# Reshaping a minibinder for Mini-ribonuclease 3

The target was Mini-ribonuclease 3 from Thermotoga.

Target sequence: MEKLFRFEAEPEKLPPAVLAYLGDAVLELIFRSRFTGDYRMSVIHERVKEHTSKHGQAWMLENIWNLLDEREQEIVKRAMNSKAAKRHGNDPTYRKSTGFEALIGYLFLKREFDRIEELLRVVMDLESLRKKNPGGSAQE

Starting binder sequence: MFKLFMRLAKIYVKRMKRSGQSPEETAREALRALRRLLKRNGLPDITEEEYKFLEELFIRILEEAQ

Folding the sequences together gives this model.
């Protein structure tokens, strides 16, 4: 499988839009694979959208921000300040989702698959904890 | 909550190795990270008893691994 992909030694040199374009696909694949067990397309679509929408991705970025190292934070900042991220009326949620996608695209091209898993499992476990504690406010 | 803490702890162990930070300082940083995530998401804070338990457990694990 891995031989089907092109990797990049210095993906930080790629335009943020290219990184986010790839990161969007990587995240979609991850979450679509995760929810195939629901069998019904309407259920699968809704579950995937919860995680791949701009609101879902902004929430994930916000919760992992302090877990990122300096390089990772710089990739996100560059993407959030790019022309591509600002196209939607400079919407902060859209900028954060672009930043999150660019981070994932960057990590994928560096072959840091364990880092992607590490970061995503934090937000997945946090999500599970929210479901087990219904007295807490729903944060979006 | 134990599972979420352990994931944070693994991340902060890597930071400890790069910085030379003590196990005690690393445990406190991981616990601070946990409390921030709980607060951001409107979840109940950990109790003083839970904090002490997690801190002692994390430090013991780090010392046994070193």
């Amino acid at each position: 499988m891995e031989k089907l992909f092109r990797f990049e030694a210095e993906p930080e040199k790629l335009p943020p839009a290219v990184l986010a374009y790839l990161g969007d696909a990587v995240l979609e694949l991850i979450f679509r694979s995760r929810f195939t067990g629901d069998y019904r397309m309407s259920v699968i679509h809704e579950r995937v959208k919860e995680h791949t929408s701009k609101h879902g991705q902004a929430w994930m970025l916000e919760n992992i921000w302090n877990l990122l190292d300096e390089r990772e934070q710089e990739i996100v900042k560059r993407a959030m300040n790019s022309k591509a991220a600002k196209r939607h009326g400079n919407d902060p949620t859209y900028r954060k989702s672009t930043g999150f996608e660019a981070l994932i695209g960057y990590l994928f091209l560096k072959r840091e698959f364990d880092r992607i898993e590490e970061l995503l499992r934090v937000v997945m476990d946090l999500e599970s904890l929210r479901k087990k504690n219904p007295g807490g406010s729903a944060q979006e | 909550m134990f599972k979420l803490f352990m994931r944070l702890a693994k991340i902060y162990v890597k930071r400890m190795k790069r910085s030379g930070q003590s196990p005690e300082e690393t445990a406190r940083e991981a616990l601070r990270a946990l409390r921030r995530l709980l607060k951001r998401n409107g979840l109940p804070d950990i109790t003083e008893e839970e904090y002490k338990f997690l801190e002692e457990l994390f430090i013991r694990i780090l010392e046994e691994a070193q």

Every structure and binding outcome described here was predicted by computation, and none was measured.

## The start of helix 1 and the end of helix 2

The first round changed L to I at position 4, in the binder's first helix, where leucine rested against the target's V122. This yielded a binder predicted to grip just as firmly as its parent, the best design so far, so the change was not kept. Isoleucine lay against the target's D125, L126 and L129 instead. A greasy side chain of the same size could apparently find equivalent packing nearby.

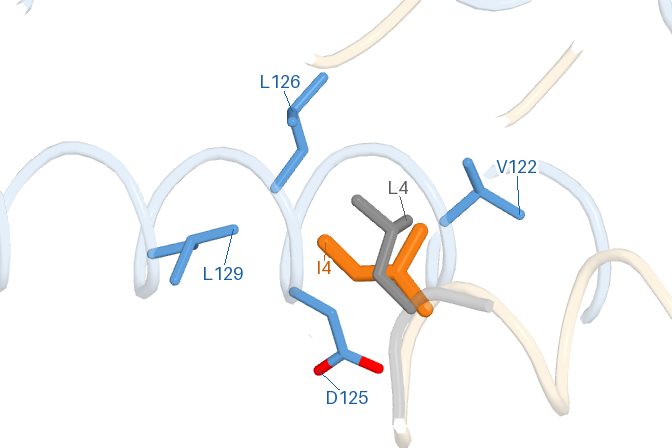
L to I at position 4, with the old side chain in gray, the new one in orange, and the target's V122, D125, L126 and L129 in blue. The close-ups each come from a single predicted structure, whose polar contacts are dashed; the text counts only contacts that most of the models share.

The second round evaluated R to K at position 40, in helix 2, where arginine leaned on the target's E62 and formed a salt bridge with it. This binder was predicted to bind about as strongly as the parent, which stayed in place. Lysine still touched E62 but traded the salt bridge for a hydrogen bond to its backbone, suggesting that the charge pairing was dispensable.

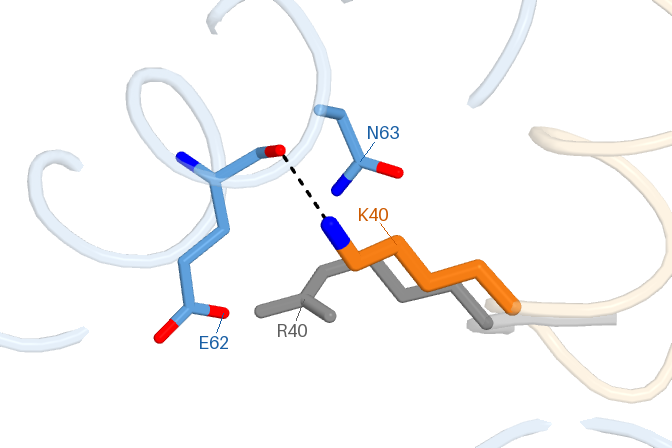
R to K at position 40, beside the target's E62 and N63.

Next came R to A at position 40, removing both the charge and the reach of the arginine that met E62. Given this change, the model expected essentially unaltered binding, and the parent remained. Alanine only grazed the target's N63. The salt bridge probably added little, as is common when water competes for both charges.

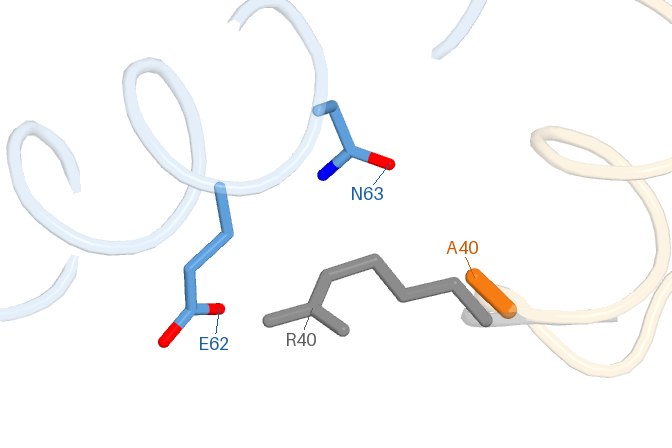
R to A at position 40, with the target's E62 and N63.

## Across the target's helices

Round four changed I to Y at position 11, a helix 1 residue that sat against the target's E118. The resulting binder had a far weaker predicted grip than the parent and was dropped. Tyrosine touched the target's L67, R115 and E118 and hydrogen bonded to the L67 backbone. Meanwhile, the binder's R15 lost its packing against L67 and its hydrogen bonds to the target backbone at N66 and L67. The larger ring may have made its contacts at R15's expense.

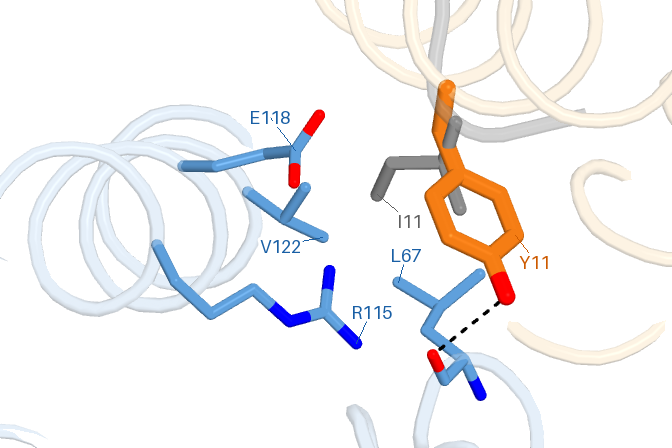
I to Y at position 11, among the target's L67, R115, E118 and V122.

Round five evaluated R to F at position 7. This helix 1 arginine formed a salt bridge with the target's D125, but also lay against the target's R121, another positive charge. Predicted binding was about as strong as the parent's, and the change was not adopted. Phenylalanine rested on R121 and D125, while the binder's L4 gained a backbone hydrogen bond to D125 and its K14 settled against the target's E118. Relief from repulsion may have offset the lost salt bridge.

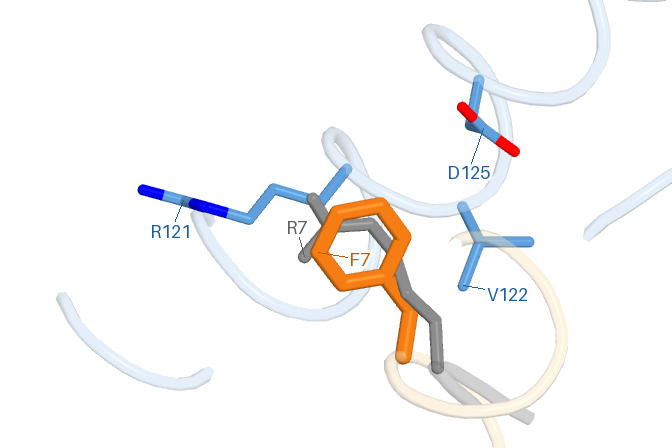
R to F at position 7, facing the target's R121, V122 and D125.

In helix 2, the binder's L37 nestled against the target's N63 and L126. Given L to Y at position 37, the model expected greatly diminished binding, so leucine stayed. No reliable bound arrangement emerged, leaving no new contacts to interpret. One possibility is that the rigid, polar-tipped ring was too large for the space between the target's helices.

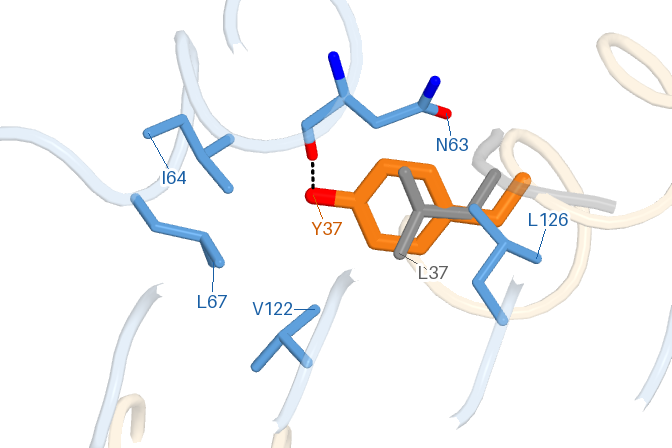
L to Y at position 37, with the target's N63, I64, L67, V122 and L126.

Round seven changed L to A at position 4, shortening the leucine that touched the target's V122. It yielded a binder predicted to hold on far less firmly than the parent, and was discarded. Alanine merely brushed the target's D125 and L129. Since isoleucine had been tolerated, this position seemed to need hydrophobic bulk more than one exact shape.

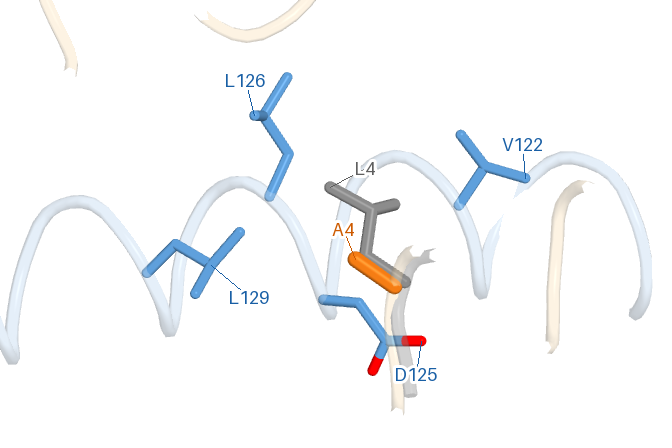
L to A at position 4, near the target's V122, D125, L126 and L129.

Round eight evaluated I to R at position 11, putting a positive charge where isoleucine met the target's E118. This binder was predicted to bind far more weakly than the parent and was set aside. Arginine formed a salt bridge with the target's D69 and a hydrogen bond to its L67 backbone, but pressed against its like-charged R115. The binder's K14 lost its salt bridge to E118, and R15 lost its hydrogen bond and packing with L67. As with tyrosine, disturbing the neighbors probably cost more than the new contacts returned.

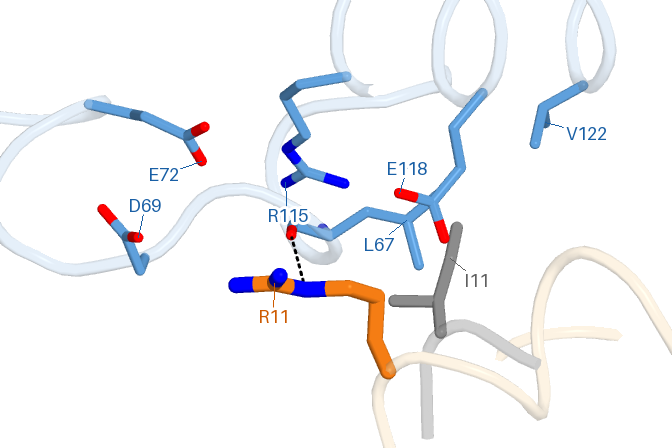
I to R at position 11, with target residues including L67, D69, R115 and E118.

The binder's L8, in helix 1, lay against the target's L67 and V122. With L to H at position 8, expected binding was sharply diminished, and the parent stood. Histidine made only glancing contact with either residue. Its flat, polar ring was likely a poor partner for these hydrocarbon side chains, which offer no hydrogen bonds to replace those it makes with water.

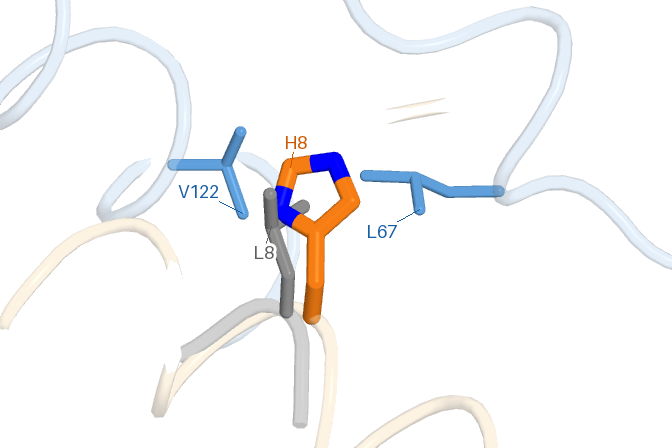
L to H at position 8, next to the target's L67 and V122.

## In and around the contact surface

Round ten changed A to G at position 30, a helix 2 residue with no consistent target contact. This yielded a binder predicted to grip more firmly, and it became the new parent. Glycine made no lasting contact either, and the binder's L8 lost its packing against the target's V122. The contacts did not explain the gain, and glycine usually makes a helix less stable.

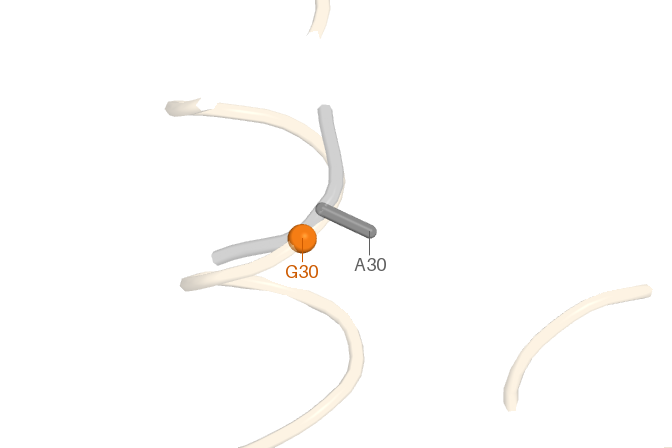
A to G at position 30, with no target residue close enough to be drawn.

On that parent, round eleven evaluated R to S at position 7. Arginine still lay against the target's R121 and D125, sharing a charge with the former and salt bridging to the latter. The variant was predicted to bind more strongly and became the parent, carrying both G30 and S7.

Serine hydrogen bonded to D125 and touched R121 and V122. The binder's L8 regained V122, its L4 gained the target's D125 and L126 while leaving L129, and its K3 lost a salt bridge to D125. A small, neutral residue may have eased the repulsion and let helix 1 seat better. Phenylalanine had also removed the charge, but it was bulkier and was tried on a different parent.

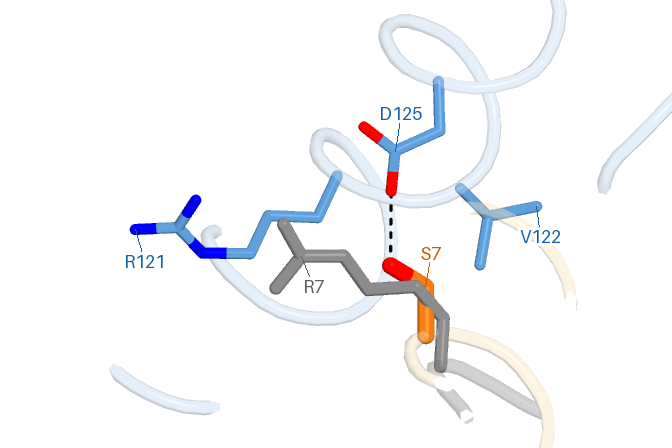
R to S at position 7, facing the target's R121, V122 and D125.

Round twelve reversed a charge with K to E at position 3, where lysine rested on the target's D125. The model expected binding to be about the same, and lysine was retained. Glutamate touched D125 too, even though both are negative. Charge seemed to matter little here, perhaps because the tip of the helix was open to water.

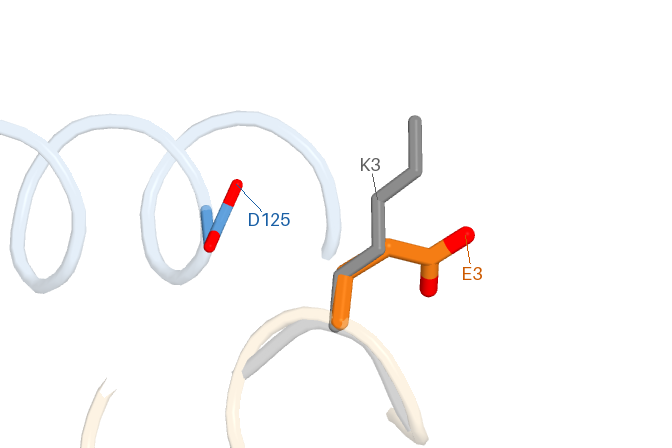
K to E at position 3, beside the target's D125.

Round thirteen changed R to V at position 36, where the helix 2 arginine only skimmed the target's N66. The resulting binder had a predicted grip about as firm as the parent's and was not carried forward. Valine found no regular partner on the target, suggesting that this position contributed little to the interface.

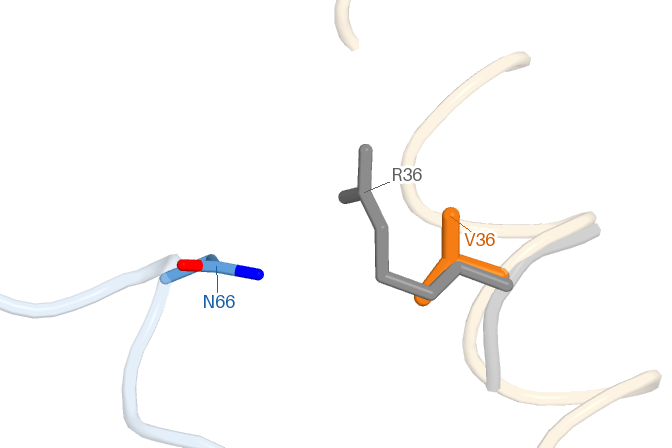
R to V at position 36, near the target's N66.

## Opposite the target's polar side chains

Round fourteen evaluated I to Q at position 11, replacing the isoleucine against the target's E118 with a neutral, polar residue. Computed binding was far weaker than the parent's, so isoleucine stayed. Glutamine touched the target's L67 and hydrogen bonded to its R115 and the backbone of E118. Once again, the binder's R15 lost its packing and backbone hydrogen bond with L67. All three replacements had reached toward L67 with a longer, polar-tipped side chain, so compact isoleucine probably suited this spot by leaving room for R15.

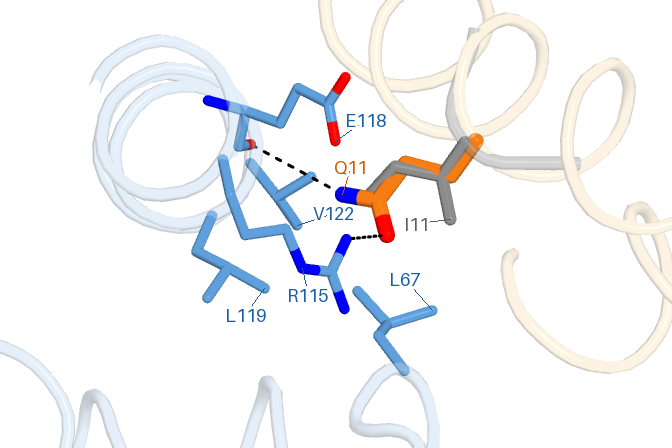
I to Q at position 11, among the target's L67, R115, E118, L119 and V122.

The parent's S7 touched the target's R121 and V122 and hydrogen bonded to D125. Given S to A at position 7, the model expected binding to be largely unaltered, and serine was kept. Alanine preserved the packing without the hydrogen bond. Serine's advantage over arginine therefore probably came more from being small and uncharged than from its hydroxyl group.

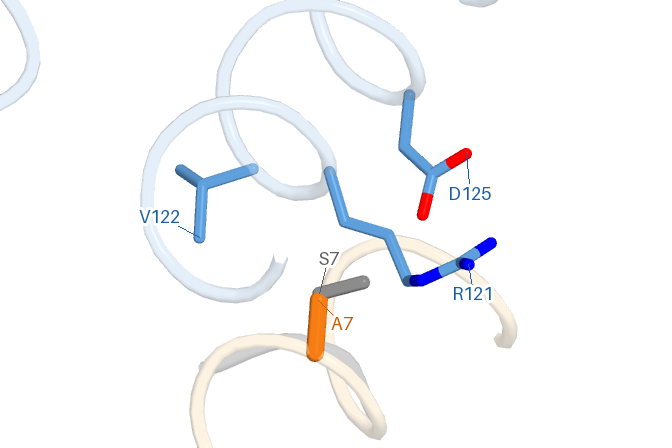
S to A at position 7, with the target's R121, V122 and D125.

Round sixteen changed N to H at position 41. This helix 2 asparagine hydrogen bonded to the target's W59 and N63 and fitted against W59, L126 and R130. The change yielded a binder predicted to grip less firmly than the parent, and was rejected. Histidine kept the packing and the bond to N63, but lost the bond to W59. The binder's L37 also came away from L126, although its M1 gained contact with the target's L129 and its R40 a hydrogen bond to N63. The smaller amide likely matched the local geometry better.

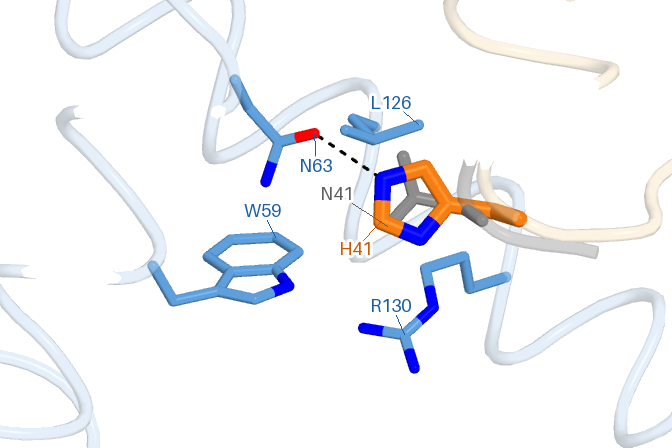
N to H at position 41, among the target's W59, N63, L126 and R130.

Round seventeen evaluated R to L at position 40, replacing the arginine paired with the target's E62. This binder was predicted to bind about as strongly as the parent and did not replace it. Leucine leaned on the target's N63, and the binder's N41 stopped packing against the target's W59. As with lysine and alanine, the salt bridge appeared to be optional.

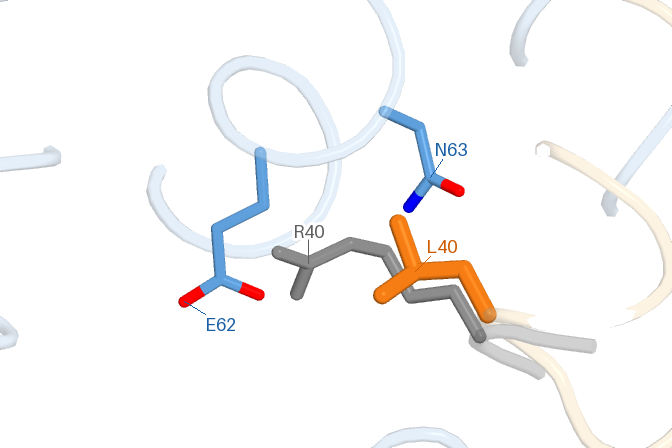
R to L at position 40, beside the target's E62 and N63.

## The whole interface

The best design carried A to G at position 30 and R to S at position 7. Its interface was modelled with confidence, and its predicted binding was far better than the starting design's.

Final binder sequence: MFKLFMSLAKIYVKRMKRSGQSPEETAREGLRALRRLLKRNGLPDITEEEYKFLEELFIRILEEAQ

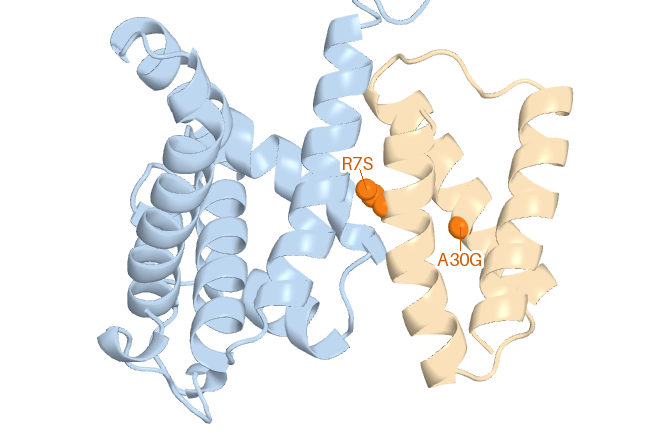
The final complex, with the target in pale blue, the binder in pale orange, and the side chains that differ from the start as orange spheres.

The predictions favored medium-sized hydrophobic side chains at the positions that appeared to carry the interface: leucine or isoleucine at 4, leucine at 8 and 37, and isoleucine at 11. Together these covered the target's L67, V122 and L126 and their polar neighbors. Around them, the binder's N41 hydrogen bonded to the target's W59 and N63, and was preferred over histidine. The binder's R15 held the target backbone at N66 and L67, and its K14 paired with the target's E118, though neither was changed directly.

They also favored a small, neutral residue, serine or alanine, at position 7 opposite the target's R121, and glycine at 30 for reasons that remained unclear. Positions 3, 36 and 40 tolerated every change tried. By these predictions, a designer should avoid shrinking position 4, putting polar rings at 8 or 37, enlarging 41, or giving 11 a long, polar-tipped side chain that could compete with the binder's R15 for the target's L67.